User: The site on this target, an Imm7 family immunity protein from Micromonosporaceae, is mostly helical and mixes greasy side chains with charges of both signs. How can an antibody Fv cover the nonpolar surface without leaving those charges poorly paired?

Target sequence: MYELHGWITLLDNTYESNFDTLDPMIQQLNSLINKAHWTTMSVELRPLNGTYHLSVDINANRKRDEARLADEILQFVADHLSGSYGILHDRDDERSDPPGPNAFRVRVIRRGQIVQESDNFLSPCRPLIED

Starting Fv: VH: QVQLVQSGAEVKKPGASVKVSCKASGYSNNIPFASWVRQAPGQGLEWMGVIYNPEDYYYAQKLQGRVTMTTDTSTSTAYMELRSLRSDDTAVYYCARIYFGVLTVWGQGTTVTVSS VL: DIQMTQSPSSLSASVGDRVTITCRASEDISNDLSWYQQKPGKAPKLLIYAADTLNTGVPSRFSGSGSGTDFTLTISSLQPEDFATYYCQQDYDGYTFGQGTKLEIK

Modelled complex:
Amino acid sequence: MYELHGWITLLDNTYESNFDTLDPMIQQLNSLINKAHWTTMSVELRPLNGTYHLSVDINANRKRDEARLADEILQFVADHLSGSYGILHDRDDERSDPPGPNAFRVRVIRRGQIVQESDNFLSPCRPLIED
Amino acid sequence: QVQLVQSGAEVKKPGASVKVSCKASGYSNNIPFASWVRQAPGQGLEWMGVIYNPEDYYYAQKLQGRVTMTTDTSTSTAYMELRSLRSDDTAVYYCARIYFGVLTVWGQGTTVTVSS
Amino acid sequence: DIQMTQSPSSLSASVGDRVTITCRASEDISNDLSWYQQKPGKAPKLLIYAADTLNTGVPSRFSGSGSGTDFTLTISSLQPEDFATYYCQQDYDGYTFGQGTKLEIK
């Protein structure tokens, strides 16, 4: 099983969003995302309250090209939209490298960098969220 | 803007190895993806391979066994090593940033000359 | 491997001409095709991706069309800076380039 959930608020080069100056890079990102035709992946890029918001969700039997697409989105954002910030969580039950097959890998994007962080909230076995 | 800067020209003898570096600069210090393309003198572009991460890479069929691609995220650098060099490996070697199969940003190229 | 065949291999044209370059895939590649321009001694430059999408900063005189196996790059009115070699590339399965089309000044 492979699952990924995440969101990114898209900003140019460390400043507040300006739709006129962001538009070429946002258009390019959207065009690149739309090349992909995977049924187990949902990628939505849309304006919300004056900013562009990107959501990514994957739920698949195995880690496949959808996971690579998510990584390419992250890298595009880090390379070209360095004011952006967001979080992606993913879990691969076949993962051999840290954090292993039973934990979520947390990746934070901000200031043009992708940093792996610890999951302080979710258990290693399918989490239960209780009030 | 991300820019890709490659290592300098190399002259090698047949049977040797060459390792070309490709360093990303600009706002991002992470470089998880690189595709490599070469061009022999007077010839067209030939795709060599791609590396997304240490566990996700693949090479052109004709180069299997002779090429290794790696990345070093701490230095934002991608590497391509070609072993058992032959005279027909003389070419300009390019790295490129790849997004969804598209080679959007290219390095300046590295000339590798293989001669006895 | 998917074979990419460009036509013509070379072409002479004058400034102001309309030029058409074709690329044929050996099998259906949907719209997974890009066009690159390369000038002597320079790295290639992306012009068009996804068959018909113009890369940021590329002049509107460039256009792409096609899907499946047959693709076309068109330059509507040649400029002096357009004399170069043009390559198509598929990214449907692997990353195969066409052999190139050299566009020369007449």
């Amino acid at each position: 099983m492979y699952e990924l959930h995440g969101w990114i608020t898209l900003l140019d080069n460390t400043y507040e969003s300006n739709f006129d100056t962001l538009d070429p890079m946002i258009q390019q990102l959207n065009s690149l995302i739309n090349k992909a035709h995977w049924t187990t992946m949902s990628v939505e890029l849309r304006p919300l309250n004056g900013t562009y918001h990107l959501s990514v969700d994957i739920n698949a039997n195995r880690k496949r090209d959808e996971a690579r697409l998510a990584d390419e989105i992250l890298q595009f954002v880090a390379d070209h939209l360095s004011g952006s910030y967001g979080i992606l969580h993913d879990r691969d039950d076949e993962r051999s490298d840290p954090p292993g097959p039973n934990a979520f890998r947390v990746r934070v994007i901000r200031r043009g960098q992708i940093v792996q962080e610890s999951d302080n909230f979710l258990s290693p076995c399918r989490p239960l969220i209780e009030d | 803007q991300v820019q890709l800067v490659q290592s300098g020209a190399e002259v090698k003898k047949p049977g040797a190895s060459v390792k070309v570096s490709c360093k990303a600069s600009g706002y991002s210090n992470n470089i998880p993806f690189a595709s490599w393309v070469r061009q022999a003198p007077g010839q067209g572009l030939e795709w060599m391979g791609v590396i997304y991460n240490p566990e996700d890479y693949y090479y052109a069929q004709k180069l299997q066994g002779r090429v290794t691609m790696t990345t070093d995220t701490s230095t934002s650098t991608a590497y391509m090593e070609l072993r058992s060099l032959r005279s027909d490996d003389t070419a300009v070697y390019y790295c490129a940033r790849i997004y969804f199969g598209v080679l959007t940003v290219w390095g300046q190229g590295t000339t590798v000359t293989v001669s006895s | 491997d998917i074979q990419m065949t460009q036509s013509p291999s070379s072409l002479s044209a004058s400034v102001g001409d309309r030029v058409t370059i074709t690329c044929r895939a050996s099998e259906d590649i949907s719209n997974d095709l890009s066009w690159y321009q390369q000038k002597p001694g320079k790295a290639p430059k992306l012009l068009i991706y996804a068959a018909d999408t113009l890369n940021t900063g590329v002049p509107s005189r460039f256009s792409g069309s096609g899907s499946g196996t047959d693709f076309t790059l068109t330059i509507s009115s040649l400029q002096p800076e357009d004399f170069a070699t043009y390559y198509c590339q598929q990214d449907y399965d692997g990353y195969t380039f066409g052999q190139g089309t050299k566009l020369e000044i007449k």

Model: It has to match shape and polarity patch by patch. All structures and binding outcomes here are computed, with no affinity measurements behind them. Numbering runs sequentially along each chain. Antibody residues carry VH or VL, and unlabelled residues are the target's.

At the start, VH Phe100 in CDR-H3 lies among Leu32, Leu69, Glu72 and Ile73. VH Arg97 forms a salt bridge with Asp79, while VL Asp32 and VL Asp91 pair with Lys35. Each mutant is built on the best design so far, the incumbent, and compared with it.

User: What does VH F33D/VL T53I do?

Model: Computed binding goes down, so the starting design stays. VH Phe33 in CDR-H1 rests against Asp71, Glu72 and Gln75, whereas aspartate only grazes Gln75. VL Ile53 fits more closely against Ser31 than threonine does. Losing the ring and adding negative charge near acidic residues is the likely cost, though the mutations are not separated.

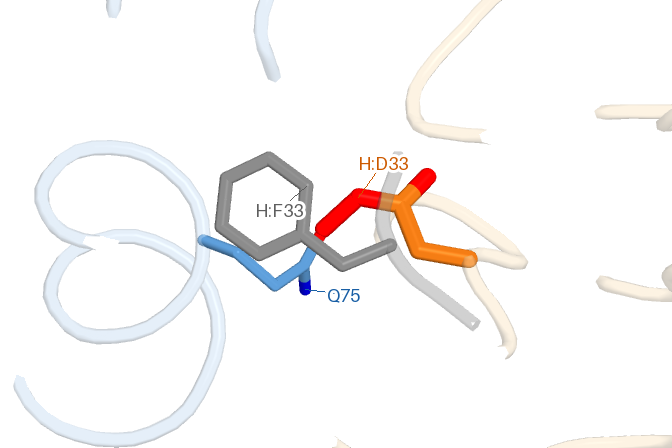
VH F33D near Gln75, with the old binder laid onto the new pose, the old side chain gray, the new one orange and target residues blue. The close-ups each come from a single predicted structure, whose polar contacts are dashed; the description keeps to bonds found in a majority of the models.

User: And VH F33Y/F100Y?

Model: It ranks far worse, and the pose shifts. VH Tyr33 keeps only Gln75. VH Tyr100 retains Leu32 and reaches Phe76, but loses Leu69, Ile73 and Glu72, including the backbone hydrogen bond to that glutamate. A hydroxyl may be hard to accommodate in this greasy patch, but either tyrosine could be responsible.

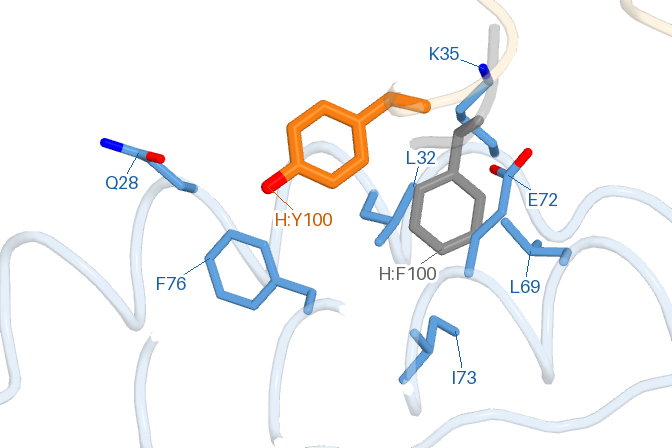
VH F100Y with Leu32, Lys35, Leu69, Glu72, Ile73 and Phe76.

User: What about VL T53Y, in CDR-L2?

Model: Predicted binding is essentially unchanged, and the mutation is not kept. The ring rests on Ser31, which threonine merely brushes, but that extra contact seems worth little.

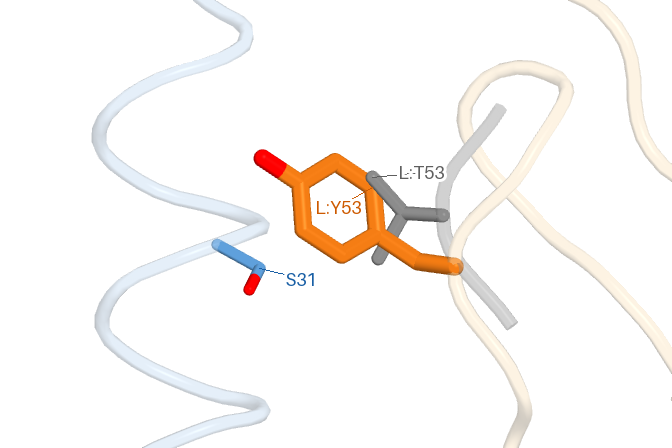
VL T53Y beside Ser31.

User: How does VH D56G/VL Y49S fare?

Model: It ranks about level, so the incumbent stays. Glycine removes the salt bridge from VH Asp56 in CDR-H2 to Arg68, and serine gives up the packing of framework VL Tyr49 on Ser31 and Leu32. The pose is different, however, so the tie does not show that those contacts are dispensable in the original arrangement.

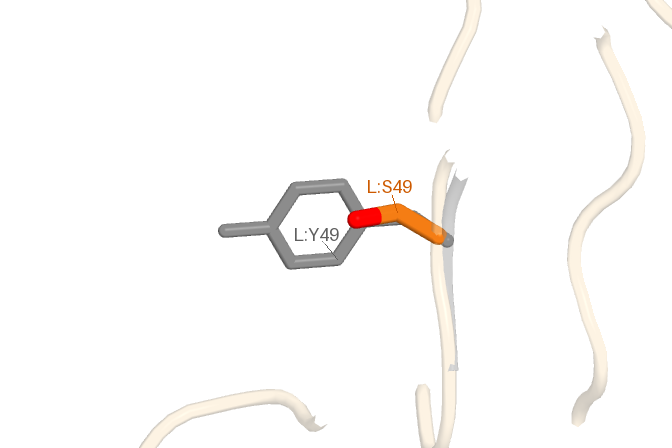
VL Y49S, with the old binder laid onto the new pose and no target residue close enough to draw.

User: What happens with VH P32S, in CDR-H1?

Model: It is predicted to bind better and becomes the incumbent. Proline has no stable contact with the target, while VH Ser32 makes a backbone hydrogen bond to Gln75. Replacing proline frees a backbone NH and relaxes the loop's geometry, either of which could explain the gain.

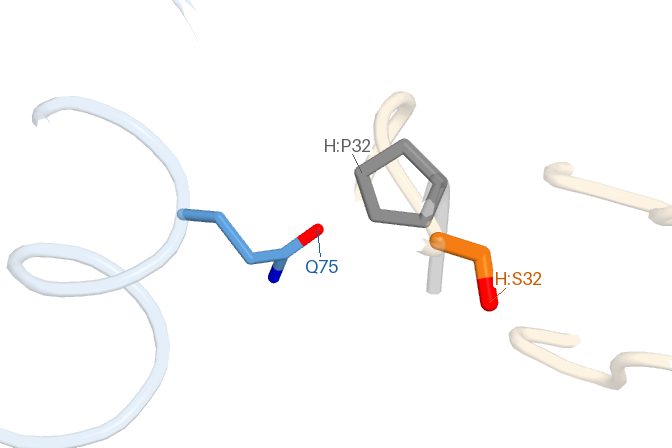
VH P32S beside Gln75.

User: And VH I31F/Y99M?

Model: The calculation disfavors it, and it is dropped. VH Ile31 nestles against Asp71, Leu74, Gln75 and Ile114, but phenylalanine finds no lasting contact there. VH Met99 keeps only Phe76, giving up tyrosine's contact with Gln75 and its hydrogen bonds to Asp79 and His80. VH Asn30 also lets go of Ile114. With losses in both loops, neither mutation can take the blame alone.

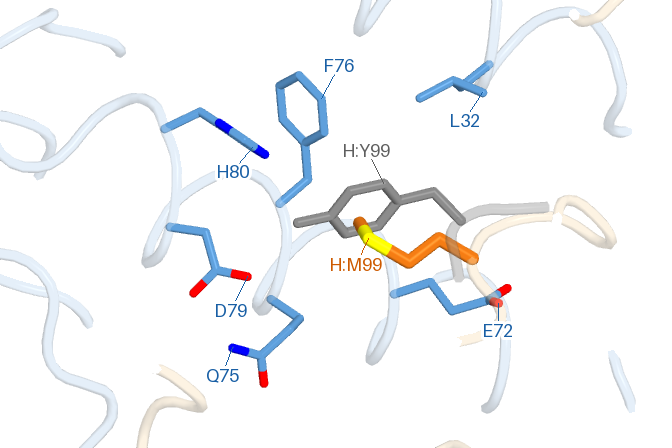
VH Y99M with Gln75, Phe76, Asp79 and His80.

User: What about VH N30S/T104F?

Model: Computed binding holds steady, and neither mutation is adopted. VH Ser30 preserves asparagine's hydrogen bond to the Ile114 backbone. In CDR-H3, VH Phe104 leans on Gln28 and Leu32, where threonine only skims Gln28. Meanwhile VH Val102 loses Leu32 and VH Ser32 loses its bond to Gln75, so gains and losses may cancel.

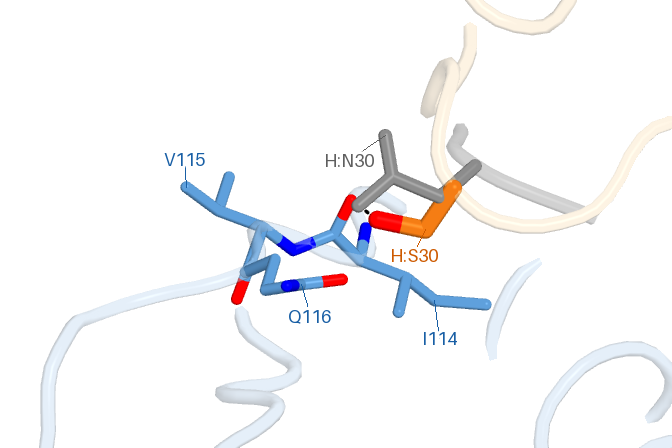
VH N30S beside Ile114, Val115 and Gln116.

User: What does VH F100T do?

Model: It is predicted to bind far worse and is discarded. Phenylalanine lies against Leu32, Ile33, Leu69, Glu72 and Ile73, with backbone hydrogen bonds to Lys35 and Glu72. With threonine, no reliable pose emerges. This single mutation points to the ring as an anchor that a small polar side chain cannot replace.

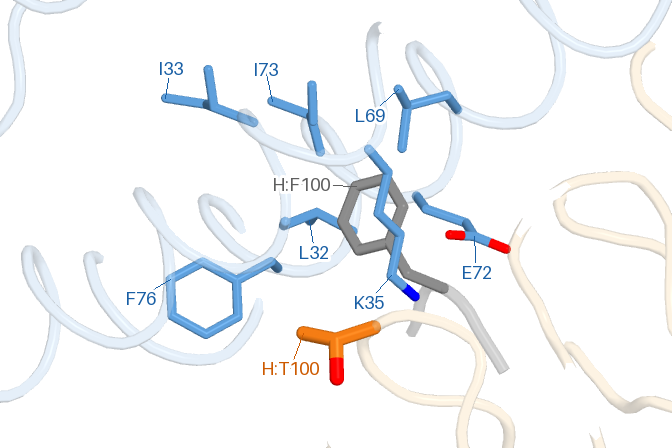
VH F100T with Leu32, Ile33, Lys35, Leu69, Glu72 and Ile73.

User: And VH Y52R, in CDR-H2?

Model: Computed binding goes down, leaving the incumbent in place. Tyrosine packs against Arg68 and Glu72. Arginine forms a salt bridge with Glu72 but brings its positive charge close to Arg68. In this background, the new pairing apparently fails to offset the repulsion and the lost ring.

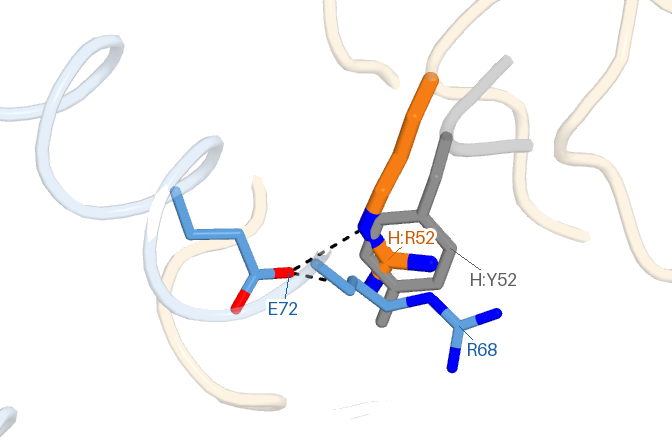
VH Y52R with Arg68 and Glu72.

User: How about VH N29S/VL Y49L?

Model: The ranking hardly moves, so the pair is not kept. VH Ser29 in CDR-H1 hydrogen-bonds to Gln75, where asparagine only grazes Gly112 and Gln113, but VH Asn30 loses its packing on Ile114. VL Leu49 covers Ser31 and Leu32 as tyrosine does, suggesting that this contact needs no aromatic ring.

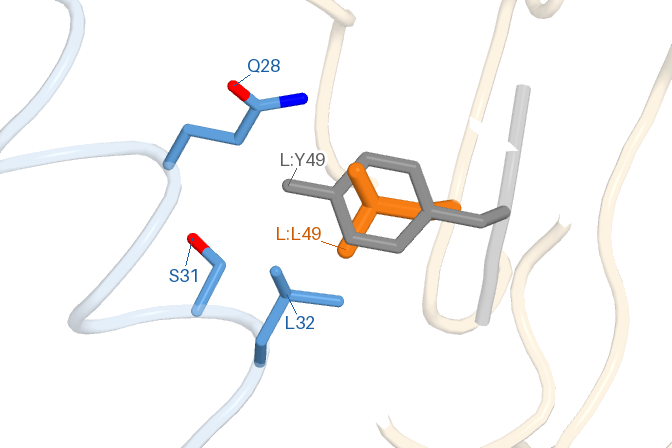
VL Y49L with Gln28, Ser31 and Leu32.

User: What comes of VH A34I/VH Y99L/VL T53K?

Model: The calculation favors it, and all three mutations enter the incumbent. VH Leu99 gives up tyrosine's hydrogen bonds to Asp79 and His80 and sits against Glu72, Gln75 and Phe76. VH position 34 has no stable target contact before or after, and VL position 53 still only brushes Ser31.

Elsewhere, VL Tyr49 and VL Thr56 gain contact with Gln28, while VH Asn30 and VH Ser32 lose their hydrogen bonds to Ile114 and Gln75, respectively. A subtle repacking may be the benefit, but no mutation is isolated. Tyrosine's hydrogen bonds are evidently not required here.

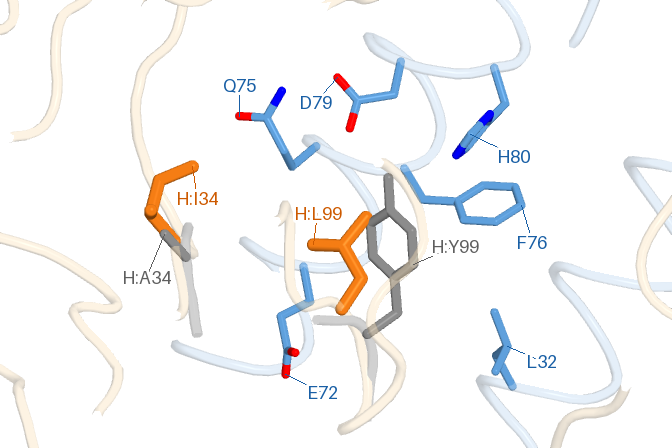
VH Y99L and VH A34I, with Glu72, Gln75, Phe76, Asp79 and His80.

User: And VH N53S, in CDR-H2?

Model: Predicted binding stays about the same, and the incumbent stands. Neither side chain engages the target consistently, which fits the lack of effect.

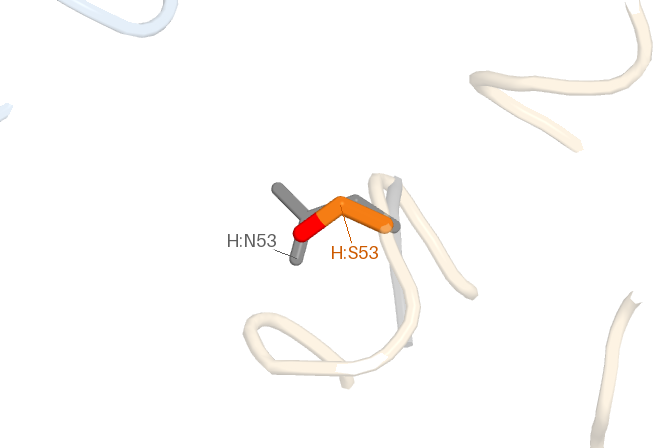
VH N53S, with no target residue close enough to draw.

User: What about VH R97G/F100N?

Model: It ranks far worse and is set aside. No trustworthy pose is found. Glycine removes the side chain that pairs with Asp79 and touches Gln75, and asparagine replaces the anchoring ring with a polar amide. The ring's loss could be enough, given VH F100T, so the arginine's own contribution remains unknown.

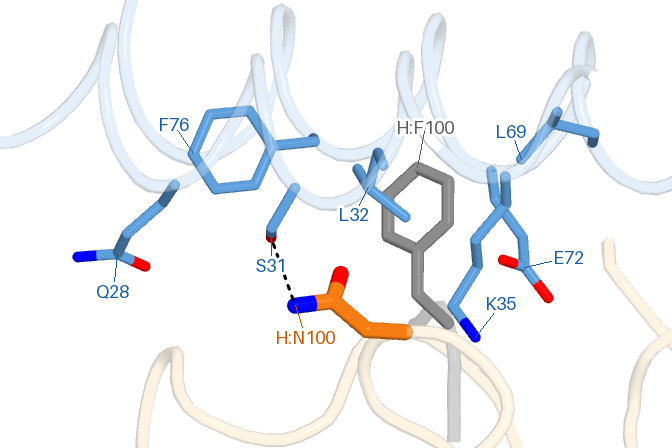
VH F100N with Leu32, Lys35, Leu69, Glu72 and Phe76.

User: How does VH F33K fare?

Model: It is predicted to diminish binding sharply and is not kept. In the incumbent, VH Phe33 spans Arg68, Asp71, Glu72 and Gln75. Lysine might seem suited to the acids, yet it yields no dependable pose. The surface probably needs the flat, nonpolar ring more than a complementary charge, consistent with the mutants carrying aspartate or tyrosine here.

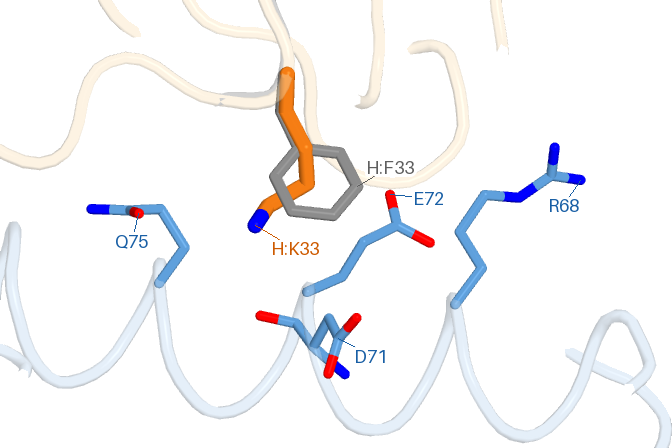
VH F33K laid onto the earlier design's pose, with Arg68, Asp71, Glu72 and Gln75.

User: And VH N29S/N30S/N53S?

Model: Computed binding is much the same, so the asparagines stay. VH Ser29 keeps a hydrogen bond to the Ile114 backbone but loses Gln113. VH Ser30 only grazes Gln75, giving up a hydrogen bond there and packing on Ile114. VH position 53 remains out of contact. These polar contacts seem to matter little.

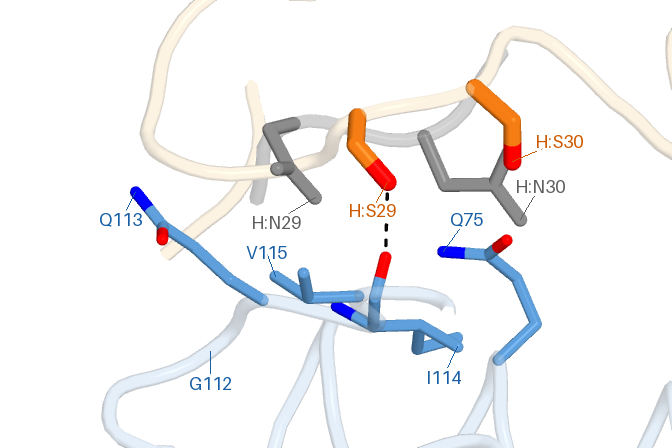
VH N29S and VH N30S with Gln75, Gln113 and Ile114.

User: What does VH Y52R/T104F do?

Model: It is predicted to boost binding and becomes the incumbent. VH Phe104 packs against Leu32, Phe76 and His80, where threonine just brushes His80. VH Arg52 lies on Arg68, as tyrosine does, with the like charges still close. VH Ser32 again hydrogen-bonds to Gln75.

Earlier, VH Y52R alone ranks worse and the mutant containing VH T104F ties. The ring now reaches different partners, perhaps because VH Leu99 leaves room that tyrosine occupies in the earlier design. That is a plausible source of the gain, but neither mutation is tested alone in this background.

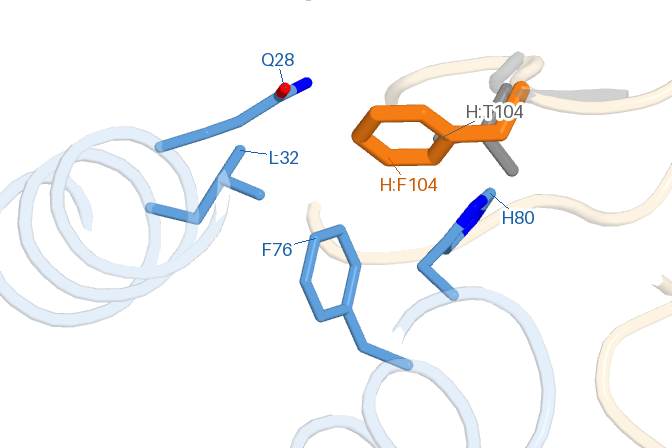
VH T104F with Gln28, Leu32, Phe76 and His80.

User: And VH I98P/VH F100R/VL N55T?

Model: The calculation strongly disfavors it, and the incumbent remains. No reliable pose is obtained. Proline constrains CDR-H3 where VH Ile98 skims Glu72, arginine replaces the ring in the greasy patch, and threonine replaces VL Asn55, a hydrogen-bond partner of Gln28. The lost ring is the leading suspect, though all three may contribute.

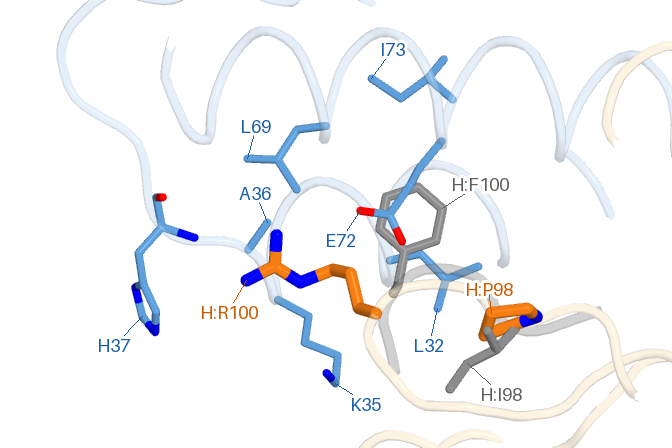
VH F100R and VH I98P laid onto the earlier design's pose, with Leu32, Lys35, Leu69, Glu72 and Ile73.

User: Which design comes out best overall?

Model: The one carrying VH P32S/A34I/Y52R/Y99L/T104F and VL T53K. It ranks far better than the start, with a confidently predicted interface.

Final Fv: VH: QVQLVQSGAEVKKPGASVKVSCKASGYSNNISFISWVRQAPGQGLEWMGVIRNPEDYYYAQKLQGRVTMTTDTSTSTAYMELRSLRSDDTAVYYCARILFGVLFVWGQGTTVTVSS VL: DIQMTQSPSSLSASVGDRVTITCRASEDISNDLSWYQQKPGKAPKLLIYAADKLNTGVPSRFSGSGSGTDFTLTISSLQPEDFATYYCQQDYDGYTFGQGTKLEIK

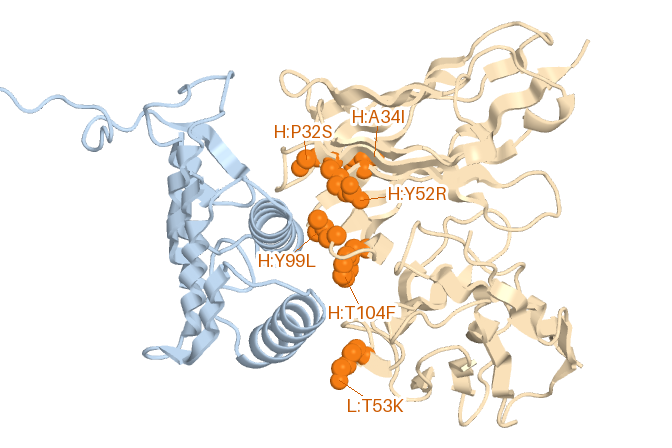
The final complex, with the target pale blue, the binder pale orange and side chains that differ from the start shown as orange spheres.

User: So what does this target want from a binder?

Model: The predictions favor two phenylalanines above all: VH Phe100 among Leu32, Leu69, Ile73 and Phe76, and VH Phe33 across Asp71, Glu72 and Gln75. Every mutant replacing either ranks worse. They also favor serine over proline at VH position 32 and, within the combinations tried, nonpolar VH Leu99 and VH Phe104 around Phe76.

Around this core, the best model pairs VH Arg97 with Asp79, VL Asp32 and VL Asp91 with Lys35, and VL Asn55 and VL Thr56 with Gln28, although their individual worth is untested. VH positions 29, 30 and 53 accept serine, and VL position 53 seems permissive.

The predictions argue against small, polar or charged replacements for the two anchoring rings, and against tyrosine at both together. They also caution against adding a charge just because an opposite one is nearby: VH Arg52 is favored only in a combination that also adds nonpolar packing.